# Tuning a nanobody against a Legionellales HxlR-type protein

The starting design is a 123-residue nanobody that lies across the strands and loops of its target, an HTH hxlR-type domain-containing protein from Legionellales, with CDR3 reaching nearby helices.

Target: MSHPHYSVYNEKCPSQNVLEGISDKWSILVISLLSQKIYRFGELKREIGGISPKMLTQTLLKLERYGFVQRQSYPVLPMKVEYSLTRLGKELSAILVLLTRWTETNMDKIINAEKTFCEQRLGCHA

Starting binder: QVQLQESGGGLVQPGGSLRLSCAASGFTVSSSQMNWVRQAPGEGREWVSSINPGGGSTYYADSVKGRFTIARDNVKNTLYLLMDSLKSDDTAVYYCARDTTPNPADDEAKFSWGQGTQVTVSS

Predicted structure:
């Protein structure tokens, strides 16, 4: 019997849940920051504008559960808690950093496309 | 009433081996990050090793990597440190520590500690 094939296009495949879990804004931003260095919770919260402590907690727990992030506490002064990427998390981060960079690089094109769409259809404001 | 009680320390010659035990009560040893920390005379505390909850990933300070092994026995609810190839630099009081940080959002870790067990490596 061959090993089951994983497909993100198959609604019964657990890979869809993983893809969904890593595709949200907060997961992408957390992994992207952790690709740069080891962070403490308060540092991550300060760097990610708009994230609540509850949402950051939920995001870190999810990423830890999937094996992308590891949490370590140290019983020596200054008795800190640190978050870092696992090896698997580092592999994922290479992809996600490209996504964030592509987004930033192409914002003018996206804004222009939105303006053109709204001018043709009326009522798109904001 | 979390309690941690270390044992198994003693006097050993360089190159020798010891197994330290940390008997835990009031919690399940696999449910928390567990740690070994040592303190040599006149020195600050030095982190030695950690084992994470659940699947039990292990981590070691560079000074002990390859010589020490952290392990746990969930039936006996006991943490171990297996120490091989002991050196005089390993002389210290060894403490078992449980991560008791109450909230994932907390930047400052909190721990409960055992009383320590003395390891002396001397010829």
């Amino acid at each position: 019997m061959s090993h089951p094939h994983y497909s993100v296009y198959n609604e019964k495949c657990p890979s869809q849940n993983v893809l969904e879990g890593i595709s949200d804004k907060w997961s992408i931003l957390v992994i992207s920051l952790l690709s740069q260095k080891i962070y403490r919770f308060g540092e991550l919260k300060r760097e990610i504008g708009g994230i609540s402590p509850k949402m950051l907690t939920q995001t870190l727990l999810k990423l830890e559960r999937y094996g992308f992030v590891q949490r370590q506490s140290y019983p020596v002064l200054p008795m800190k808690v640190e978050y870092s990427l696992t090896r698997l998390g580092k592999e994922l981060s290479a992809i996600l950093v490209l996504l964030t960079r592509w987004t930033e690089t192409n914002m003018d094109k996206i804004i222009n496309a939105e303006k053109t769409f709204c001018e043709q259809r009326l009522g798109c404001h904001a | 009433q979390v309690q941690l009680q270390e044992s198994g320390g003693g006097l050993v010659q360089p190159g020798g081996s010891l197994r330290l035990s940390c008997a835990a009560s009031g919690f399940t040893v696999s449910s928390s990050q567990m740690n070994w920390v040592r303190q040599a005379p006149g020195e600050g505390r030095e982190w030695v090793s950690s084992i994470n909850p659940g699947g039990g990933s292990t981590y070691y300070a560079d000074s002990v990597k390859g010589r020490f092994t952290i392990a746990r026995d969930n039936v006996k609810n006991t943490l171990y440190l297996l120490m091989d190839s002991l050196k005089s630099d390993d002389t210290a009081v060894y403490y078992c520590a449980r991560d008791t940080t109450p909230n994932p959002a907390d930047d400052e870790a909190k721990f409960s500690w055992g009383q320590g067990t003395q390891v002396t490596v001397s010829s």

Numbering runs sequentially along each chain, without an antibody scheme. Binder residues N35, V37, W47, F111 and W113 surround target P75. Binder Q33 and D99 hydrogen-bond to target S73, while binder D107 engages the target backbone around G42.

All structures and outcomes here come from comparing computed complexes, not from measurements. Each mutant is made from the incumbent, the best design so far, and its replacements carry forward only if it takes over.

## 1. Y59M+T101N

Problem: Binder Y59 hydrogen-bonds to target Q70 and rests on Q72; binder T101 grazes target R71 and V81. Does Y59M+T101N make the predicted association less stable?

Solution: No, predicted stability is about the same, and the starting design stays. M59 still rests on target Q72, while N101 has no lasting contact. The tyrosine's hydrogen bond appears dispensable.

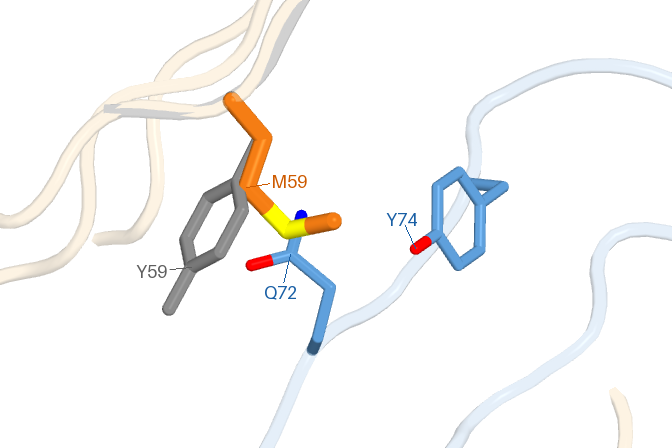
Y59M near target Q72 and Y74, with the old binder laid onto the new pose (old side chain gray, new orange, target residues blue). The close-ups each come from a single predicted structure, whose polar contacts are dashed; the discussion ignores those that don't recur across predictions.

## 2. Y59G+D99S+F111L

Problem: Binder Y59 contacts target Q70 and Q72, D99 salt-bridges target R71 and bonds to S73, and F111 covers target S73–P75. Is Y59G+D99S+F111L predicted to gain or lose affinity?

Solution: Neither; predicted affinity is conserved, although the pose shifts. G59 disengages, S99 loses the salt bridge, and L111 meets target M79. New contacts, including binder V37 against target L77, may compensate.

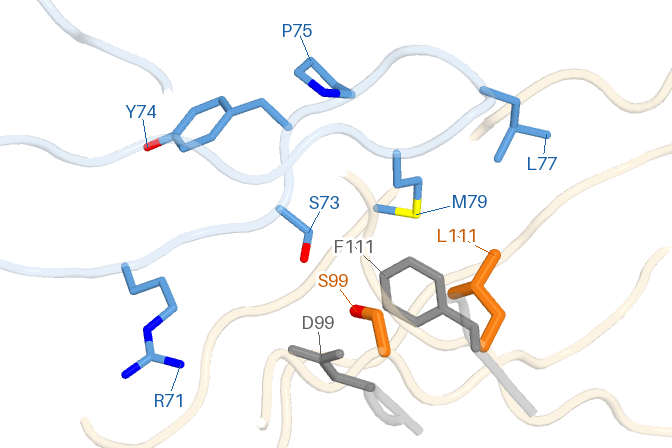
F111L and D99S with target R71, S73, Y74, P75, L77 and M79.

## 3. Q33N+P104V+A109L

Problem: Binder Q33 hydrogen-bonds to target S73, P104 touches target T57 and bonds to Y83, and A109 pairs backbones with target M79. Would you expect Q33N+P104V+A109L to loosen the binder's hold?

Solution: Yes, the predicted hold loosens, and no reliable pose emerges. Shortening the glutamine or losing proline's rigidity could be responsible, but the effects cannot be separated.

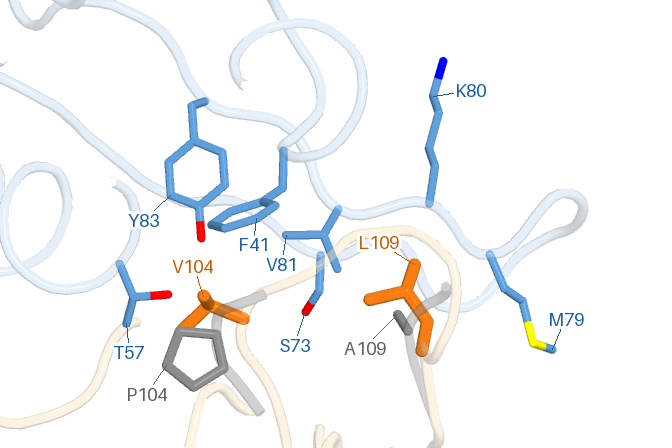
A109L and P104V laid onto the earlier design's pose, near target F41, T57, M79 and Y83.

## 4. S57F+A105G

Problem: Binder S57 in CDR2 has no regular partner, and A105 in CDR3 leans on target F41. True or false: S57F+A105G and the incumbent are predicted to bind about equally.

Solution: False; the mutant is predicted to bind better and becomes the incumbent. F57 reaches target T86, while G105 only brushes target F41 and T57. Added aromatic surface, a more flexible loop, or both may help.

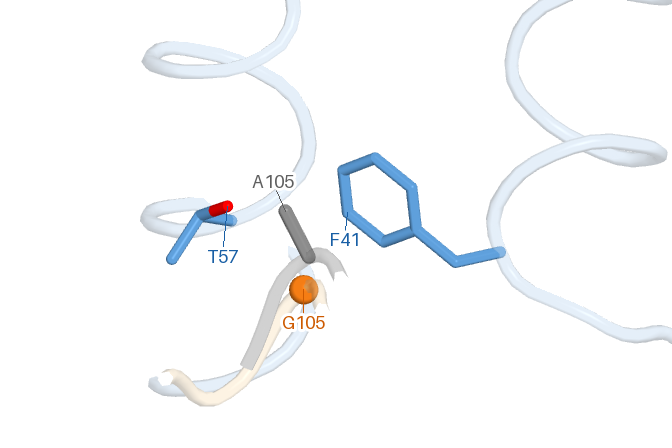
A105G beside target F41 and T57.

## 5. G105L+F111L

Problem: Binder G105 skims target F41 and T57, while F111 lies against target S73–P75 and M79. Does G105L+F111L destabilize the modelled association?

Solution: Yes, the modelled association becomes far less stable, with no dependable pose. F111L was tolerated in mutant 2, which casts suspicion on bulk at 105, though that mutant had different companion replacements and a shifted pose.

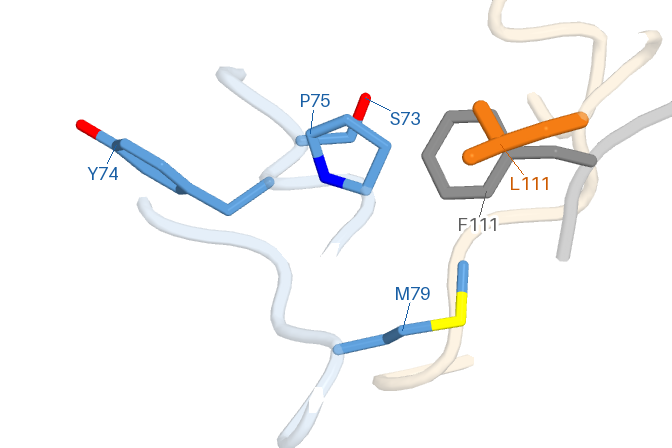
F111L with target S73, Y74, P75 and M79.

## 6. S50L

Problem: Binder S50 in CDR2 lightly touches target Q72. Explain whether S50L is expected to gain or lose affinity.

Solution: Its predicted affinity falls sharply, and the binder cannot be placed with confidence. Leucine probably crowds a spot beside the target strand that suits a small, polar side chain. Light contact need not mean spare room.

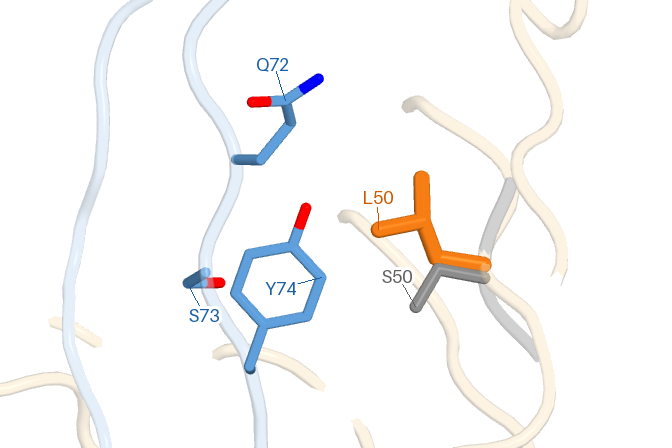
S50L near target Q72, S73 and Y74.

## 7. D107L

Problem: Binder D107 in CDR3 rests on target R40 and hydrogen-bonds with target R40, F41, G42 and V81. Would you expect D107L to loosen the hold?

Solution: Yes, the computed hold loosens. L107 merely grazes target R40 and M79. The likely reason is that a carboxylate can accept hydrogen bonds from backbone amides, whereas a hydrocarbon side chain cannot.

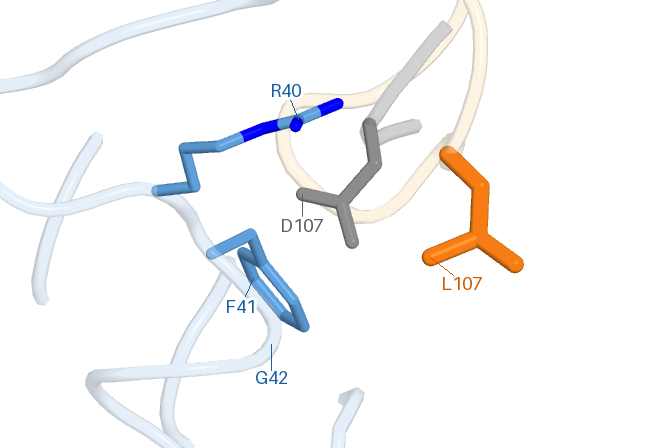
D107L with target R40, F41 and G42.

## 8. F57Y+G105S+F111L

Problem: Binder F57 touches target T86, G105 skims target F41 and T57, and F111 covers target S73–P75 and M79. True or false: F57Y+G105S+F111L matches the incumbent in predicted binding.

Solution: False; predicted binding is far worse and the pose is uncertain. As in mutant 5, G105 and F111 are lost together, suggesting that at least one matters.

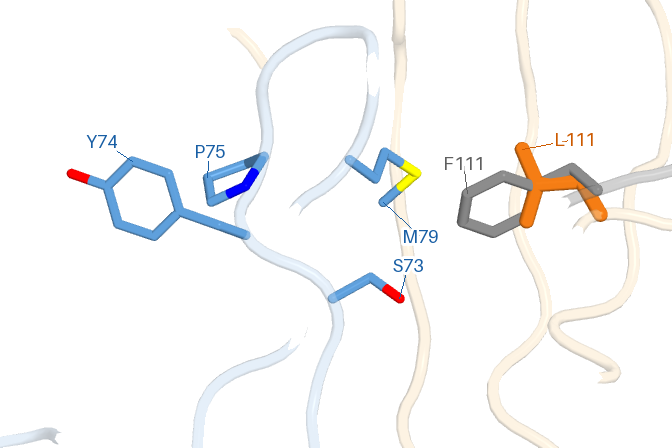
F111L beside target S73, Y74, P75 and M79.

## 9. E108F+A109T

Problem: Binder E108 brushes target M79 and V81, and A109 nestles against target M79, bonded backbone to backbone. Does E108F+A109T make the predicted association less stable?

Solution: Yes, predicted stability drops greatly. F108 finds no consistent partner, T109 makes only glancing contacts, and binder D107 loses its bonds to target R40 and F41. Either larger residue may unseat this stretch of CDR3.

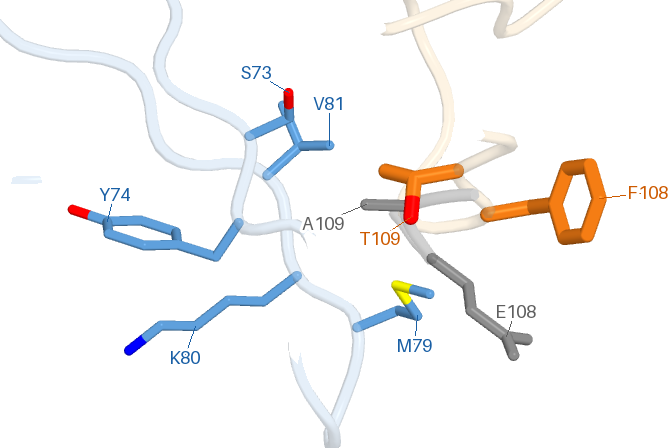
A109T and E108F with target S73, Y74, M79, K80 and V81.

## 10. F57L

Problem: Binder F57 lies against target T86. Is F57L predicted to gain or lose affinity?

Solution: Neither; predicted affinity is conserved, and F57 stays. L57 settles against target Q70 instead, so an aromatic ring seems unnecessary here.

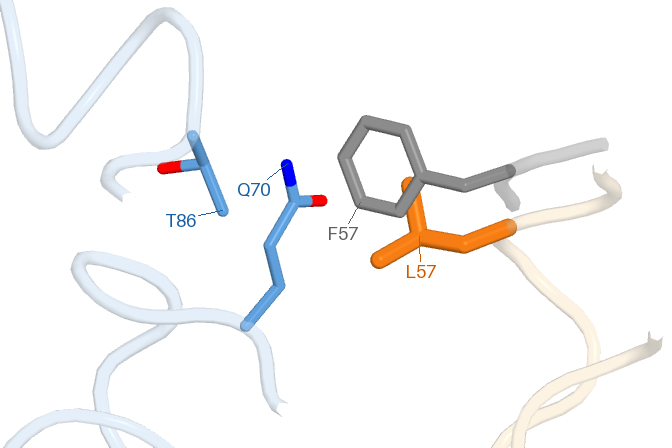
F57L with target Q70 and T86.

## 11. S50Y+Y59I

Problem: Binder S50 grazes target Q72, while Y59 bonds to target Q70 and leans on Q72. Would you expect S50Y+Y59I to loosen the hold?

Solution: Yes, the predicted hold is far looser, without a trustworthy pose. Given S50L, crowding at 50 is the likelier cause, although this pair does not isolate it.

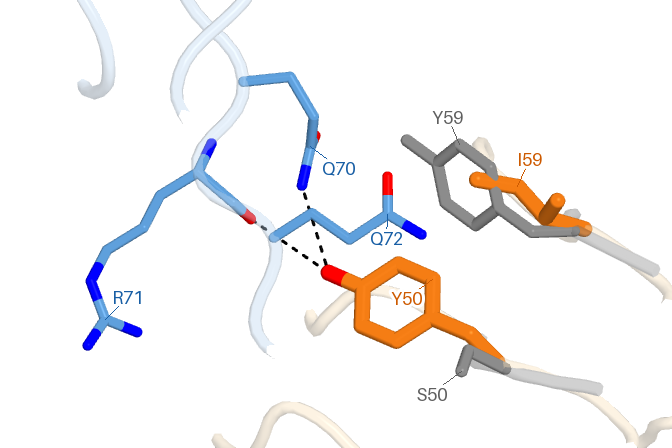
Y59I and S50Y near target Q70, R71 and Q72.

## 12. Q33R+D107E+A109P

Problem: Binder Q33 hydrogen-bonds to target S73, D107 to target R40–G42 and V81, and A109 to target M79. True or false: Q33R+D107E+A109P is predicted to bind about as well as the incumbent.

Solution: False; predicted binding is worse. R33 salt-bridges target E64 but sits close to the positively charged target R71. E107 retains the bond to target G42, and P109 fits against target S73 and M79–V81. Charge repulsion and the loss of Q33's bonds may outweigh any gains.

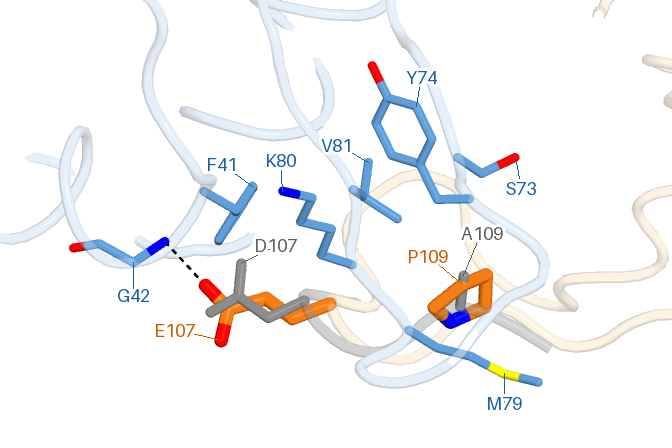
D107E and A109P with target F41, G42, S73 and M79–V81.

## 13. A109P

Problem: Binder A109 touches target M79 and hydrogen-bonds to its backbone. Does A109P alone destabilize the modelled association?

Solution: No, the modelled association becomes more stable, making this the incumbent. P109 presses against target S73, M79, K80 and V81, and binder P104 gains a backbone bond to target R71. Broader packing and a stiffer loop probably repay the backbone bonds lost at binder positions 107 and 109. This implicates the other replacements in mutant 12.

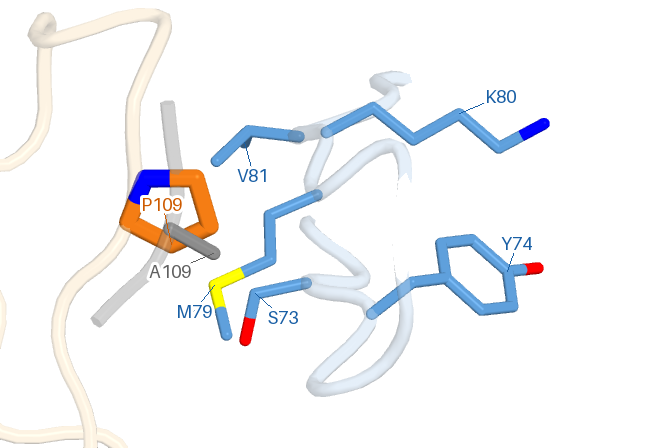
A109P among target S73, Y74, M79, K80 and V81.

## 14. P53A

Problem: Binder P53 in CDR2 makes no persistent target contact. Explain whether P53A is expected to gain or lose affinity.

Solution: Neither; computed affinity is conserved, and P53 stays. A53 is equally unengaged, suggesting that the interface depends little on this proline.

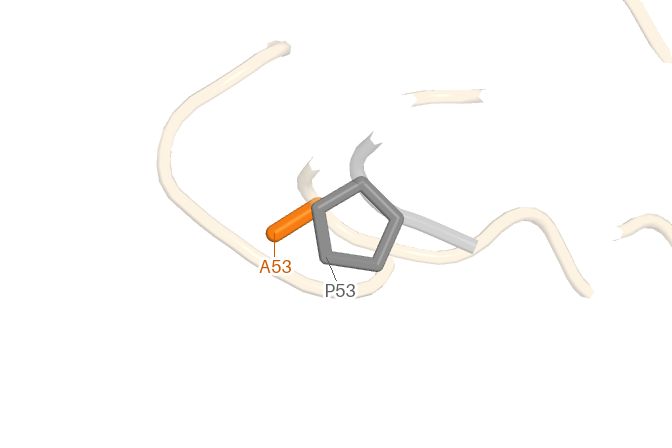
P53A, with no target residue close enough to draw.

## 15. D107F

Problem: Binder D107 now hydrogen-bonds to the backbone of target F41 and G42. Would you expect D107F to loosen the hold?

Solution: Yes, the predicted hold loosens. F107 forms no stable contact, despite the aromatic target F41 nearby. Like D107L, this suggests a need for a hydrogen-bond acceptor.

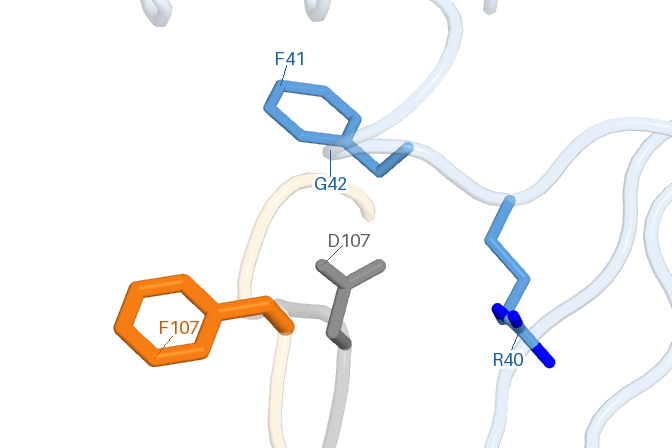
D107F near target R40, F41 and G42.

## 16. Y59I+T100V+D107E

Problem: Binder Y59 contacts target Q70 and Q72, T100 lacks a regular partner, and D107 bonds to target F41 and G42. True or false: Y59I+T100V+D107E leaves predicted binding about equal.

Solution: False; it is predicted to bind better and becomes the incumbent. I59 just brushes target Q72 and Y74, V100 remains unengaged, and E107 keeps the bond to target G42. Binder F57 leaves target T86. These contacts do not explain the gain, and no single replacement can be credited.

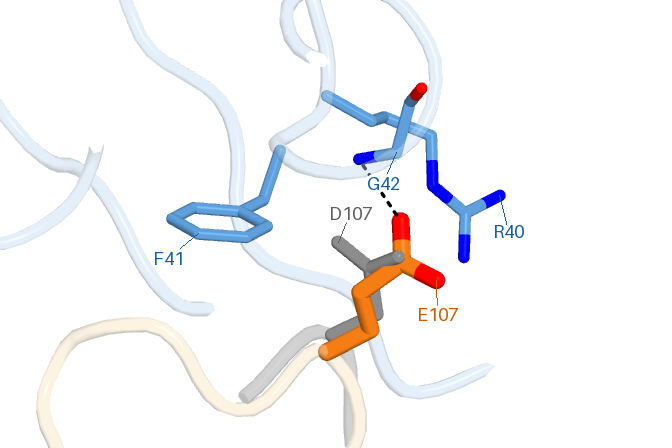
D107E beside target R40, F41 and G42.

## 17. F57N+I59Y

Problem: Binder F57 now rests on target Q70, and I59 grazes target Q72 and Y74. Does F57N+I59Y make the predicted association less stable?

Solution: Yes, predicted stability falls, although both new residues hydrogen-bond to target Q70. Such bonds compete with water and may be worth less here than nonpolar packing.

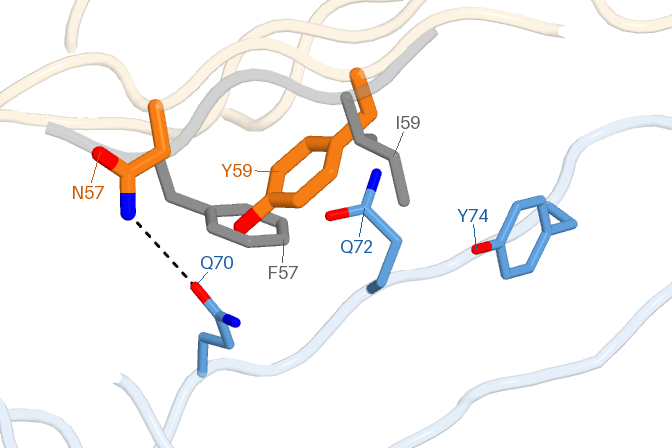
I59Y and F57N with target Q70, Q72 and Y74.

## 18. G105P+F111P

Problem: Binder G105 skims target F41, T57 and Y83, while F111 covers target S73–P75 and M79. Is G105P+F111P predicted to gain or lose affinity?

Solution: It loses a great deal of predicted affinity. P105 meets target F41, but P111 reaches only target P75. Binder V37 and W47 lose target P75, and binder D99 loses its salt bridge to target R71. The prolines plausibly distort CDR3, on top of removing the aromatic ring.

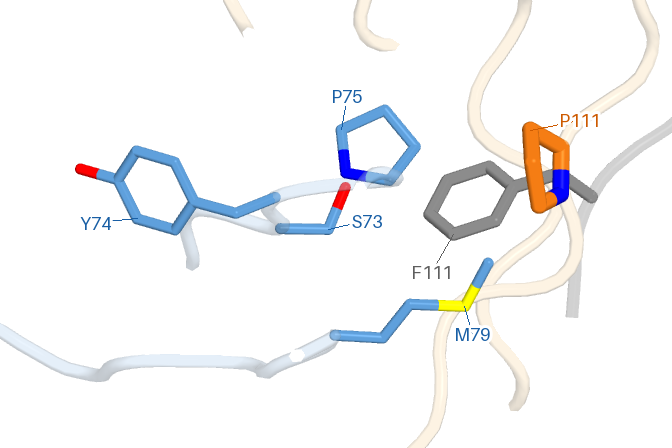
F111P with target S73, Y74, P75 and M79.

## What this target wants from a binder

The best design is mutant 16, which carries S57F+Y59I+T100V+A105G+D107E+A109P. It is predicted to bind far better than the start, with a confidently modelled interface.

Final binder: QVQLQESGGGLVQPGGSLRLSCAASGFTVSSSQMNWVRQAPGEGREWVSSINPGGGFTIYADSVKGRFTIARDNVKNTLYLLMDSLKSDDTAVYYCARDVTPNPGDEEPKFSWGQGTQVTVSS

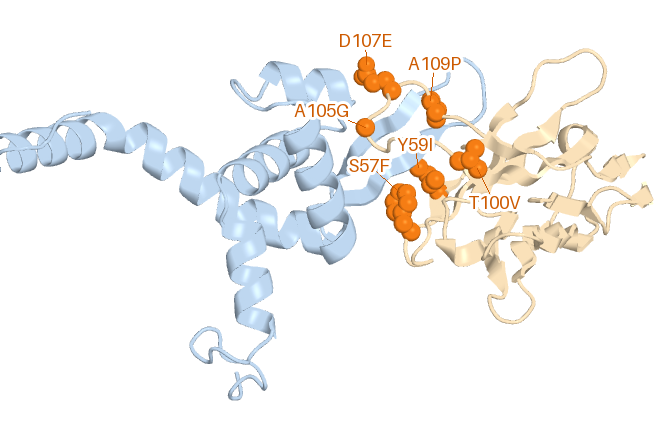
The whole final complex, target pale blue and binder pale orange, with side chains that differ from the start as orange spheres.

The predictions favor a largely hydrophobic cradle for the target's P75 loop, built from binder N35, V37, W47, F111 and W113. Along the target's Q70–S73 strand they favor polar partners: binder Q33 and D99 for target S73, D99 also for target R71, a small S50 for target Q72, and N52 for target Q70. At binder position 57, nonpolar phenylalanine or leucine serves.

In CDR3, they favor proline at 109 against target M79–V81 and an acidic residue at 107 facing the backbone of target G42. Binder P104 rests on target L61 and bonds through its backbone to target R71 and Y83.

They argue against bulk at binder position 50, hydrophobic side chains at 107, and replacing G105 and F111 together. Arginine at 33 and the E108F+A109T pair also look unfavorable, though none of those replacements is tested alone.